User: The target is a predicted transcriptional regulator from Pasteurellaceae.

Target sequence: MTQPEHNKLQLFTAEELAKPPFSIASRSTIWRWVKVGAFPKPIKCGRFRKWLLYDIEQWLLEQRKQALQGE

Starting nanobody, numbered sequentially along the chain: QVQLQESGGGLVQAGGSLRLSCAASGSDDPPYFMGWYRQAPGKLRELVAAINVYGSPIYADSVKGRFTISRDNAKNTVYLQMNSLKAEDTAVYYCNAFEFSRGRLLDYWGQGTQVTVSS

The two are predicted to dock like this:
């Protein structure tokens, strides 16, 4: 019924963000970026910390936008 | 590394339609985002549409309802169907893909294809 797309509220771990299709950075680098405010903070899901797909994509697009403007 | 090849631009009358295509080569995995930016003379390059690896699109407000982006990951190709074209859509349209590698943004652009909308 629905289109073949992921729910924007889908949640991902740092390990998943480090691997394809995201390949953002190593798990340790992602956490370092969170610590210094360079990456979105995760939400708490029980004992785990995960990121909403929406937040990840907004961050990616902002990096793209900033690269265009910083030239 | 990644090469982007655009096609499908041209001259069209206002109200008409065009379909742009962009094939990516030189990458083992599909880029997370592929999309289209455009630049009119004297203006900054701006996002038109982007589509993630799962097929979920994002559109600039100025093209919502008129343009449709789609993606074929097996062919590493993105398409932009442009309907109800306006003179304001006249620009060079650039295919874009970007990804991260070891925490760095890697950014790829096509050569651009001219779209001209006559009144």
């Amino acid at each position: 019924m629905t289109q073949p797309e992921h729910n924007k509220l889908q949640l991902f771990t740092a390990e998943e963000l480090a691997k394809p299709p995201f390949s953002i950075a190593s798990r340790s680098t992602i956490w370092r970026w969170v610590k210094v405010g360079a990456f979105p903070k995760p939400i708490k899901c029980g004992r785990f910390r995960k990121w909403l797909l929406y937040d990840i994509e907004q961050w990616l697009l902002e990096q793209r936008k900033q690269a265009l403007q910083g030239e | 590394q990644v090469q982007l090849q655009e096609s499908g631009g041209g001259l069209v009358q206002a109200g008409g339609s065009l379909r742009l295509s962009c094939a990516a080569s030189g990458s083992d995995d599909p880029p997370y985002f592929m999309g289209w930016y455009r630049q009119a003379p004297g203006k900054l390059r701006e996002l038109v549409a982007a589509i993630n690896v799962y097929g979920s699109p994002i559109y600039a407000d100025s093209v919502k309802g008129r343009f449709t982006i789609s993606r074929d990951n097996a062919k590493n190709t993105v398409y932009l169907q442009m309907n109800s074209l306006k003179a304001e859509d006249t620009a060079v349209y650039y295919c874009n893909a970007f990804e991260f590698s070891r925490g760095r943004l890697l950014d790829y652009w096509g050569q651009g294809t001219q779209v001209t909308v006559s009144s």

Expert: All structures and binding outcomes here are inferred by computation rather than observed in experiments.

User: The nanobody's Phe33, in CDR1, rests against the target's Glu57, Leu60 and Leu61. Does Phe33Tyr confer improved recognition of the target?

Expert: No; predicted recognition is essentially unaffected, so the starting design remains the current lead. Tyr33 keeps only the Leu61 contact, while the binder's Asn96 gains a hydrogen bond to the target's Arg64. The losses and the gain may offset each other.

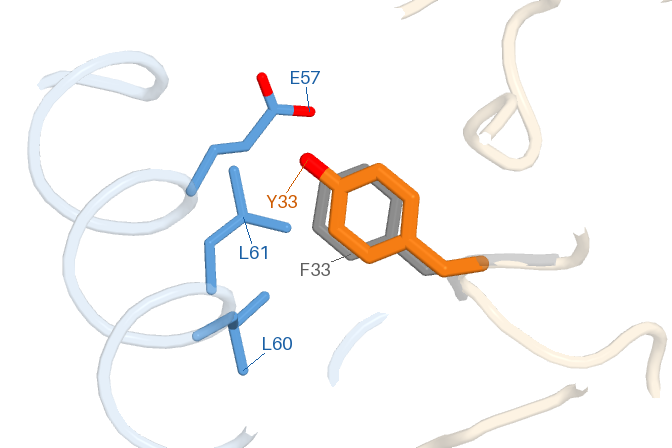
Phe33Tyr beside target Glu57, Leu60 and Leu61, with the old side chain gray, the new one orange and target residues blue. Here and below, any dashes link polar atoms that lie close in one sampled model; some don't hold up in repeat predictions, and the text doesn't count them.

User: The next mutant combines Tyr32Val, Phe98Tyr and Gly103Ser. Tyr32 contacts target Pro21, Phe22 and Leu60 and hydrogen-bonds to Glu57. Phe98 lies against target Leu60, Leu61 and Arg64, and Gly103 pairs backbone to backbone with target Ile24. Is this mutant predicted to bind less well than the current lead?

Expert: Yes, far weaker binding is predicted, and no reliable arrangement of the complex emerges. Valine lacks tyrosine's reach and hydroxyl, a plausible cost, but any of the three substitutions could be responsible.

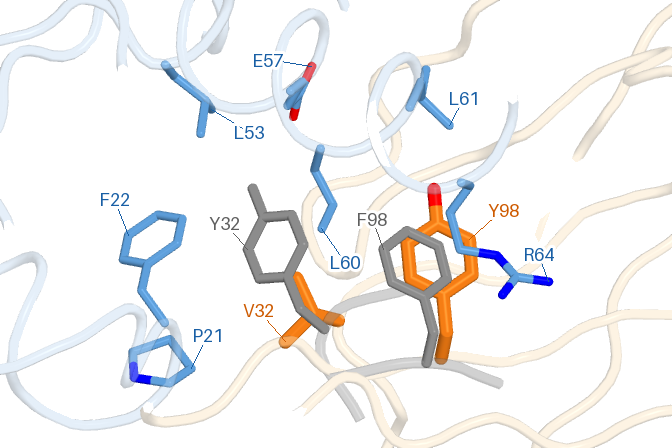
Tyr32Val and Phe98Tyr near target Pro21, Phe22, Glu57, Leu60, Leu61 and Arg64.

User: Leu105, in CDR3, only grazes the target's Gln63, Arg64 and Ala67. Rate Leu105Thr: helps, hurts, or neutral?

Expert: It is predicted to hurt, and the mutant cannot be placed on the target with confidence. Leucine's light contacts hardly explain that, though a shorter, more polar side chain may cover this stretch of target helix less well.

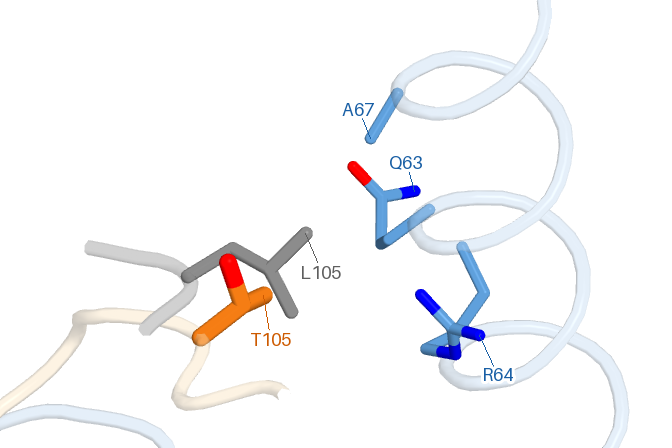
Leu105Thr beside target Gln63, Arg64 and Ala67.

User: Tyr54, in CDR2, leans on target His6, Phe98 sits on target Leu60, Leu61 and Arg64, and Ser101 brushes target Ser23. Do Tyr54Phe, Phe98Val and Ser101Ala together improve recognition?

Expert: No, predicted recognition worsens, and the complex is too uncertain to read contacts from. Losing the ring at 98 could leave the target's leucines poorly covered, although this mutant does not isolate that substitution.

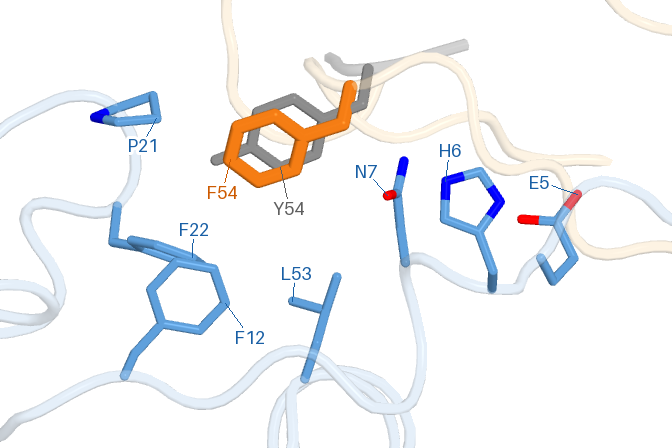
Tyr54Phe near target His6, Phe12, Pro21 and Phe22.

User: Now Tyr54Phe comes with Phe100Met and Leu105Phe. On the target, Tyr54 touches His6, Phe100 contacts Ile24, Trp59, Leu60 and Gln63, and Leu105 skims Gln63, Arg64 and Ala67. Would one expect this mutant to bind less well?

Expert: No; better binding is predicted, and it becomes the current lead. Phe54 now lies against target Pro21 and Phe22, nonpolar partners for a ring without a hydroxyl. Met100 keeps Ile24, Trp59 and Leu60 and trades Gln63 for Trp33, while Phe105 settles onto Gln63 and Arg64. Better hydrophobic fit is the likely reason, with credit belonging to the set.

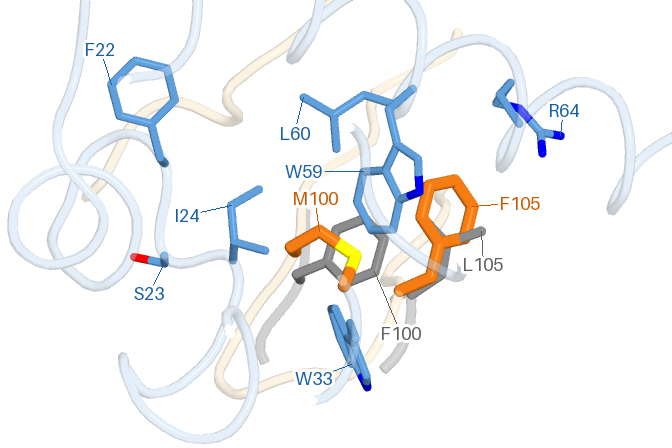
Phe100Met and Leu105Phe near target Ile24, Trp33, Trp59, Leu60 and Arg64.

User: Met100 now nestles among the target's Ile24, Trp33, Trp59 and Leu60. How does Met100Trp rate?

Expert: It hurts in the prediction, leaving no dependable model of the complex. The site accommodates phenylalanine and methionine, so tryptophan's rigid double ring is probably too bulky.

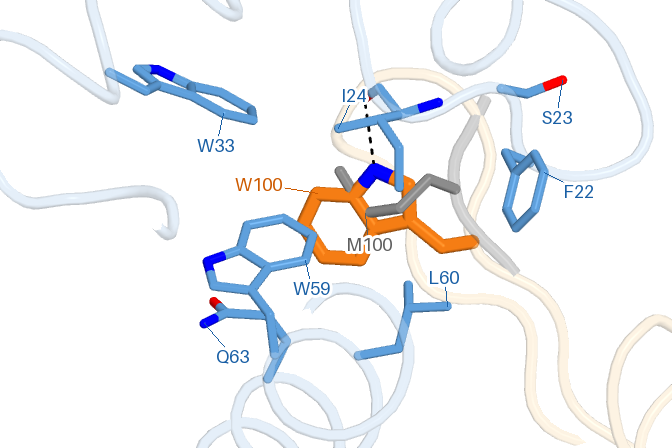
Met100Trp among target Ile24, Trp33, Trp59 and Leu60.

User: Glu99, in CDR3, has no lasting contact with the target. Does Glu99Gly confer improved recognition?

Expert: Yes, predicted recognition improves, and Gly99 joins the current lead. Glycine makes no steady contact either, and the binder's Tyr32 loses touch with target Pro21, so contacts do not explain the gain. Removing a charge or freeing the loop's backbone might help.

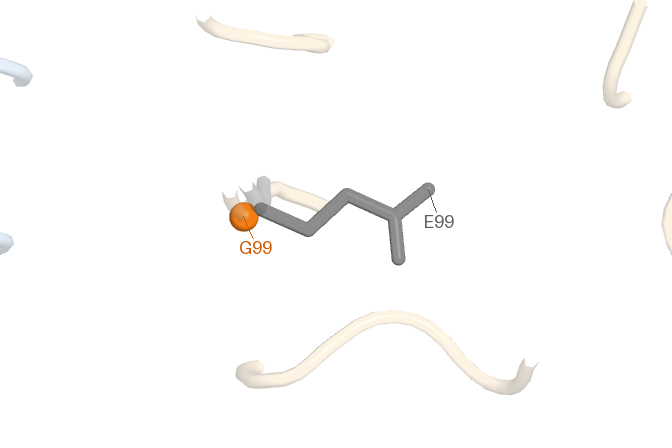
Glu99Gly, with no target residue close enough to be drawn.

User: In the current lead, Tyr32 touches target Phe22, Glu57 and Leu60 and hydrogen-bonds to Glu57. Would one expect the Tyr32Gln mutant to bind less well?

Expert: Yes, weaker binding is predicted. Gln32 touches Leu60 and hydrogen-bonds to the backbone of Phe22, but loses Glu57. The binder's Phe98 also leaves Leu60, and new contacts, such as Phe54 with target Phe12, apparently fail to compensate. Tyrosine probably suits this spot because it offers a broad ring and a hydrogen-bond donor together.

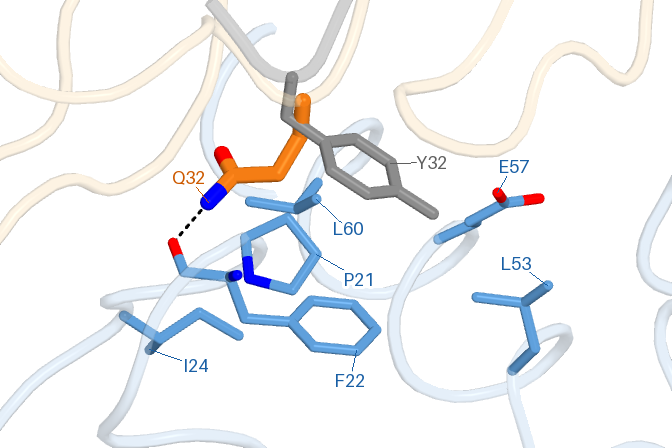
Tyr32Gln near target Pro21, Phe22, Glu57 and Leu60.

User: Asp107, in CDR3, forms a salt bridge with the target's Arg64. Rate Asp107Glu: helps, hurts, or neutral?

Expert: It is predicted to help and is carried forward. Glu107 keeps the salt bridge and also lies along Arg64, which its extra methylene presumably allows. Contacts shift elsewhere too: the binder's Phe54 reaches target Phe12 and Phe105 reaches Leu60, while Phe33 leaves Leu61 and Met100 leaves Trp33.

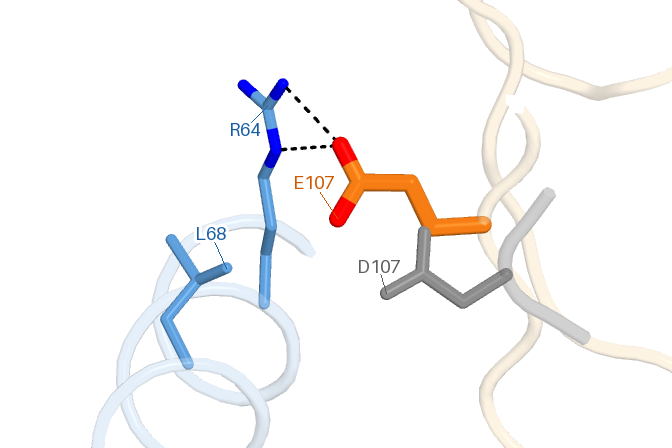
Asp107Glu beside target Arg64 and Leu68.

User: Next come Phe33Val, Val53Ala and Phe105Tyr. Phe33 contacts target Glu57 and Leu60, Val53 touches target Pro21, and Phe105 spans target Leu60, Gln63, Arg64 and Ala67. Does recognition improve?

Expert: Yes, modelled recognition improves, and all three enter the current lead. Val33 only grazes Leu60, Ala53 still touches Pro21, and Tyr105 retains phenylalanine's partners. The binder's Tyr32 regains Pro21. Smaller side chains at 33 and 53 may let it seat better, and a hydroxyl at 105 may suit partly polar surroundings, but the contributions cannot be separated.

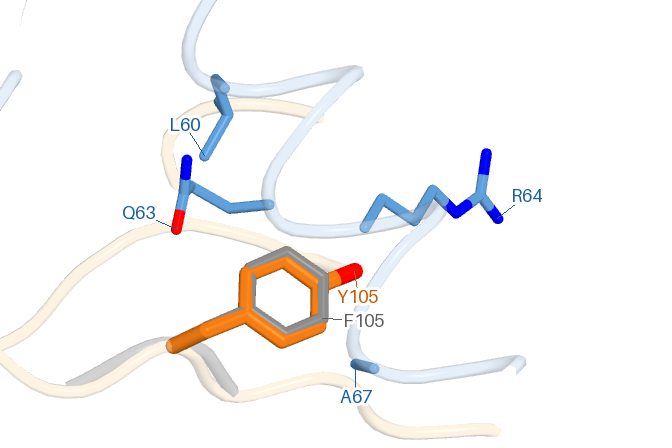
Phe105Tyr against target Leu60, Gln63, Arg64 and Ala67.

User: Arg104, in CDR3, makes only glancing contact with target Ile24. Would one expect Arg104Lys to weaken binding?

Expert: No, comparable binding is expected, and the current lead keeps arginine. Lysine brushes Ile24 just as lightly and preserves the positive charge, so probably little changes at the interface.

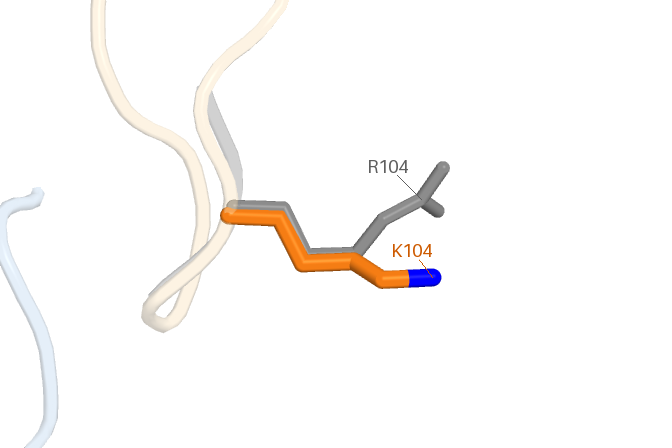
Arg104Lys, with no target residue near enough to be shown.

User: Ile58, in CDR2, touches the target's Met1 and Gln3. Phe98 covers target Leu60, Leu61 and Arg64, and Ser101 skims target Ser23. How do Ile58Leu, Phe98Leu and Ser101Pro rate together?

Expert: They are predicted to hurt badly, and no trustworthy placement emerges. Leucine lacks the flat face of Phe98, and proline could distort CDR3 just before the stretch that pairs with the target's backbone. Neither explanation is tested alone, and Ile58Leu may contribute.

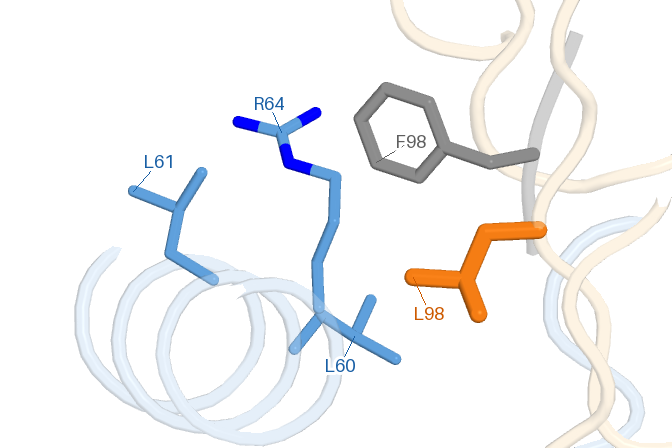
Phe98Leu near target Leu60, Leu61 and Arg64.

User: Asp29, in CDR1, lightly touches target Pro20 and Ser23, Val33 grazes target Leu60, and Phe54 sits among target Phe12, Pro21, Phe22 and Leu53. Do Asp29His, Val33Asn and Phe54Ile improve recognition?

Expert: No, computed recognition worsens. His29 rests on Pro20 and hydrogen-bonds to Ser23, and Asn33 still just reaches Leu60, but Ile54 retains only Leu53. Losing the ring's hold on that hydrophobic cluster plausibly outweighs the gains, though the other substitutions may share the blame.

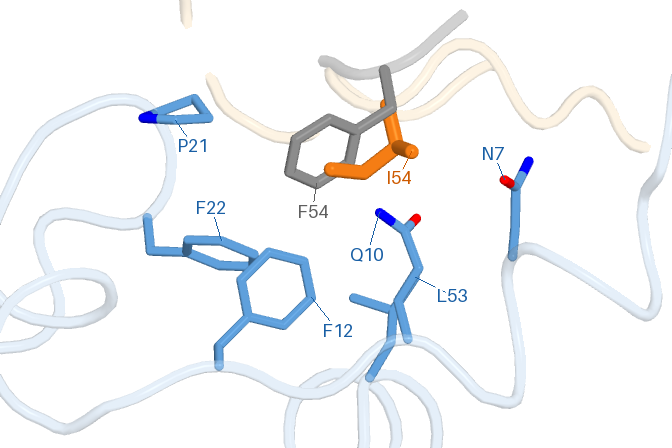
Phe54Ile near target Phe12, Pro21, Phe22 and Leu53.

User: Consider Tyr32Arg, Phe98Met and Tyr105Lys. On the target, Tyr32 contacts Pro21, Phe22 and Leu60 and hydrogen-bonds to Glu57, Phe98 covers Leu60, Leu61 and Arg64, and Tyr105 spans Leu60, Gln63, Arg64 and Ala67. Is poorer binding expected?

Expert: Yes, much poorer binding is predicted, and the nanobody shifts on the target. Arg32 forms a salt bridge with Glu57 but loses Pro21. Met98 keeps only Arg64, and Lys105 only Gln63, whose backbone it hydrogen-bonds. The binder's Asn52 also loses its hydrogen bond to Glu57. The new polar bonds seemingly cannot replace the surface these rings cover together.

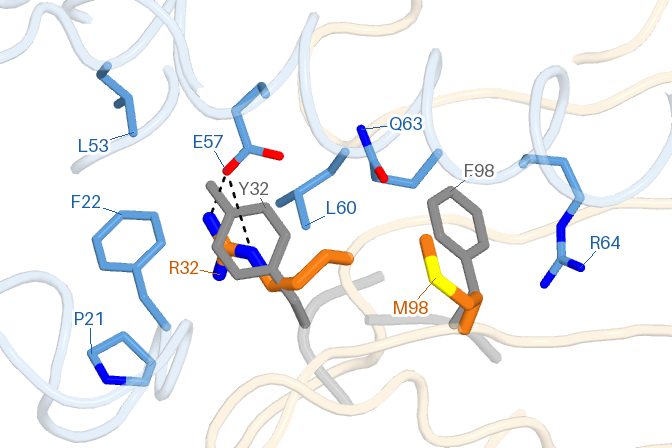
Tyr32Arg and Phe98Met near target Pro21, Phe22, Glu57, Leu60 and Arg64.

User: Asp29 brushes target Pro20 and Ser23, Ser56 in CDR2 touches target Glu5, and Tyr105 lies across target Leu60, Gln63, Arg64 and Ala67. Rate Asp29Tyr, Ser56Thr and Tyr105Leu as a set.

Expert: The set is predicted to hurt. Tyr29 rests on Pro20, Thr56 merely grazes Asn7, and Leu105 keeps Gln63 and Arg64 but misses Leu60 and Ala67. The backbone hydrogen bond between the binder's Arg102 and target Ser23 also disappears. Reduced coverage at 105 is one plausible cause.

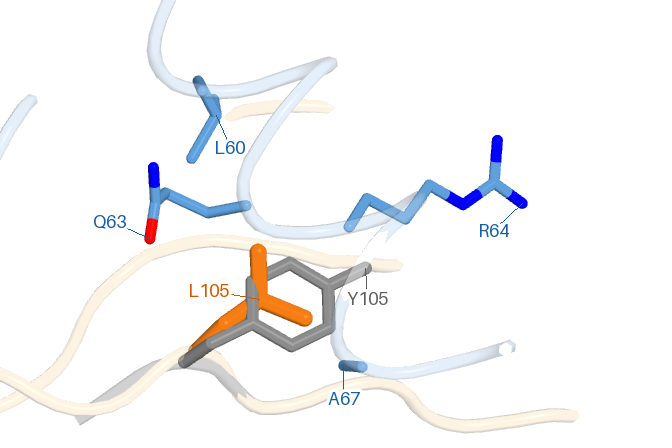
Tyr105Leu beside target Leu60, Gln63, Arg64 and Ala67.

User: Tyr32 sits against target Pro21, Phe22 and Leu60, with its hydrogen bond to Glu57. Does Tyr32Asp confer improved recognition?

Expert: No, predicted recognition worsens sharply, with no reliable arrangement of the complex. Aspartate removes the ring and would put a negative charge near Glu57 and its nonpolar neighbors. That may explain why it costs more than neutral glutamine does.

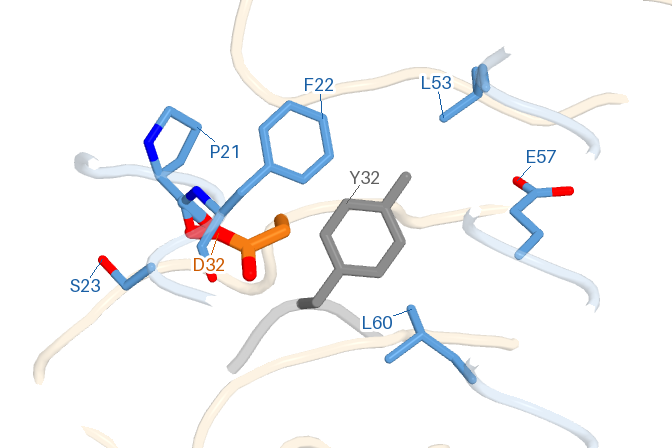
Tyr32Asp near target Pro21, Phe22, Glu57 and Leu60.

User: Asp29 skims target Pro20 and Ser23, Val33 just reaches target Leu60, and Asn52, in CDR2, hydrogen-bonds to target Glu57. Would one expect Asp29Ile, Val33Ile and Asn52Tyr together to weaken binding?

Expert: Yes, far weaker binding is predicted. Ile29 grazes Ser23, and Tyr52 presses against Glu57 without the hydrogen bond. Ile33 now sits on Leu60, but the binder's Phe98 and Tyr105 both lose that leucine. Phenylalanine fits at 33 in earlier leads, so size there is a doubtful explanation alone. Replacing the compact donor at 52 is a likelier, though unisolated, cause.

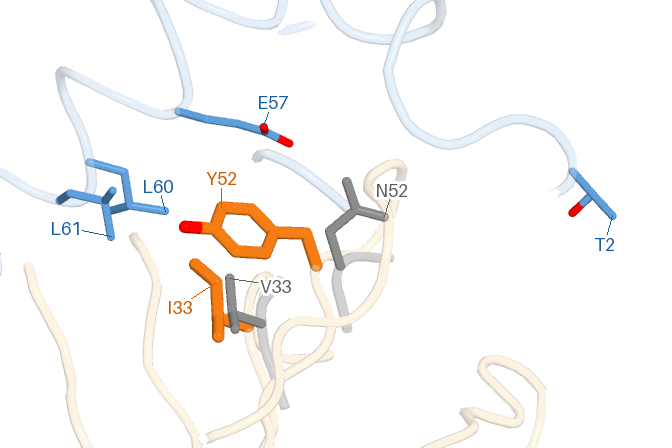
Asn52Tyr and Val33Ile near target Glu57, Leu60 and Leu61.

User: Asp29 and Arg104 touch the target only lightly, the first at Pro20 and Ser23 and the second at Ile24, while Tyr105 covers target Leu60, Gln63, Arg64 and Ala67. Do Asp29Ser, Arg104Ala and Tyr105Leu help, hurt, or make no difference?

Expert: They hurt, by prediction. Ser29 touches Pro20, Ala104 has no steady contact, and Leu105 again holds only Gln63 and Arg64. The binder's Arg102 again loses its backbone bond to Ser23. The repeated pattern points toward Tyr105Leu, although both mutants also replace Asp29.

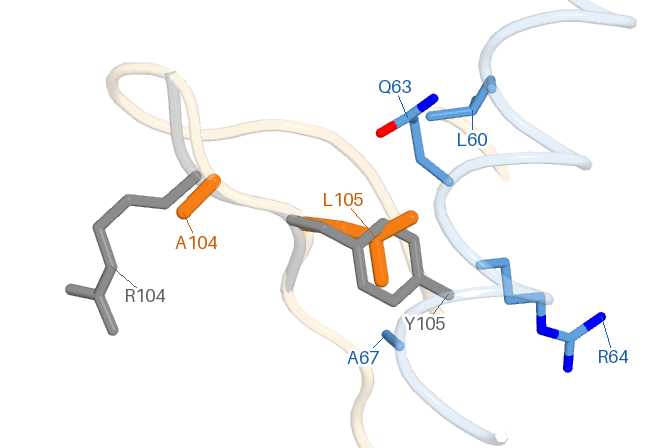
Tyr105Leu and Arg104Ala, with target Leu60, Gln63, Arg64 and Ala67.

User: Ser56 rests against the target's Glu5. Does Ser56Gly confer improved recognition?

Expert: No; predicted recognition is about the same, and the current lead keeps serine. Gly56 makes no lasting contact, which suggests that this touch on the target's N-terminal loop contributes little.

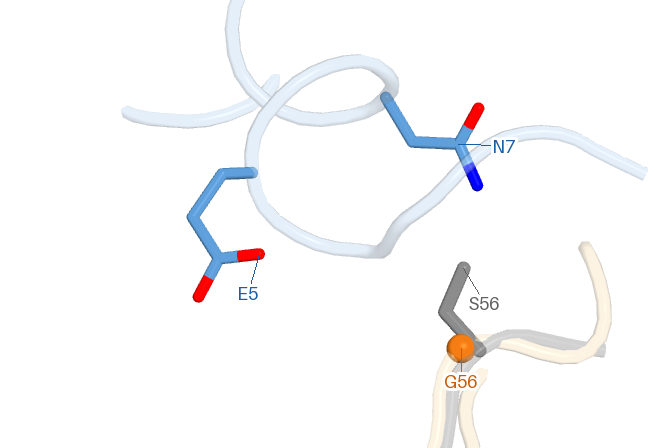
Ser56Gly near target Glu5 and Asn7.

User: Which design comes out best overall, and what does this target want from a binder?

Expert: The best carries Phe33Val, Val53Ala, Tyr54Phe, Glu99Gly, Phe100Met, Leu105Tyr and Asp107Glu. It is predicted to bind far better than the starting nanobody, with a confidently modelled interface.

Final sequence: QVQLQESGGGLVQAGGSLRLSCAASGSDDPPYVMGWYRQAPGKLRELVAAINAFGSPIYADSVKGRFTISRDNAKNTVYLQMNSLKAEDTAVYYCNAFGMSRGRYLEYWGQGTQVTVSS

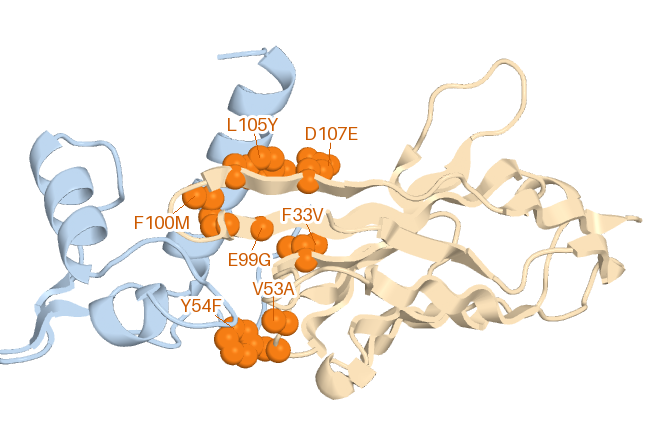
The final complex, with the target pale blue, the binder pale orange and side chains that differ from the start as orange spheres.

The predictions favor aromatic rings over the target's hydrophobic surface. The binder's Tyr32 links target Pro21 and Phe22 with Glu57 and Leu60, and Phe54 meets Phe12, Pro21, Phe22 and Leu53. Phe98 and Tyr105 cover the helix around Leu60 and Arg64. The evidence is most direct for Tyr32, since the other rings are only removed alongside further substitutions. At 100, a hydrophobic side chain of moderate size, such as methionine, suits target Ile24, Trp59 and Leu60.

Among polar contacts, the predictions favor glutamate at 107 against target Arg64, which also hydrogen-bonds with the binder's Tyr37 and Asn96. They favor keeping Asn52 for target Glu57, and a CDR3 shape that lets Arg102 and Gly103 pair with the backbone of target Ser23 and Ile24. Glycine is preferred to glutamate at 99, small side chains suffice at 33 and 53, and Ser56Gly and Arg104Lys are tolerated.

The predictions argue against glutamine and especially aspartate at 32, tryptophan at 100 and threonine at 105. Less directly, they discourage a bulky ring at 52 and giving up the rings at 54, 98 or 105.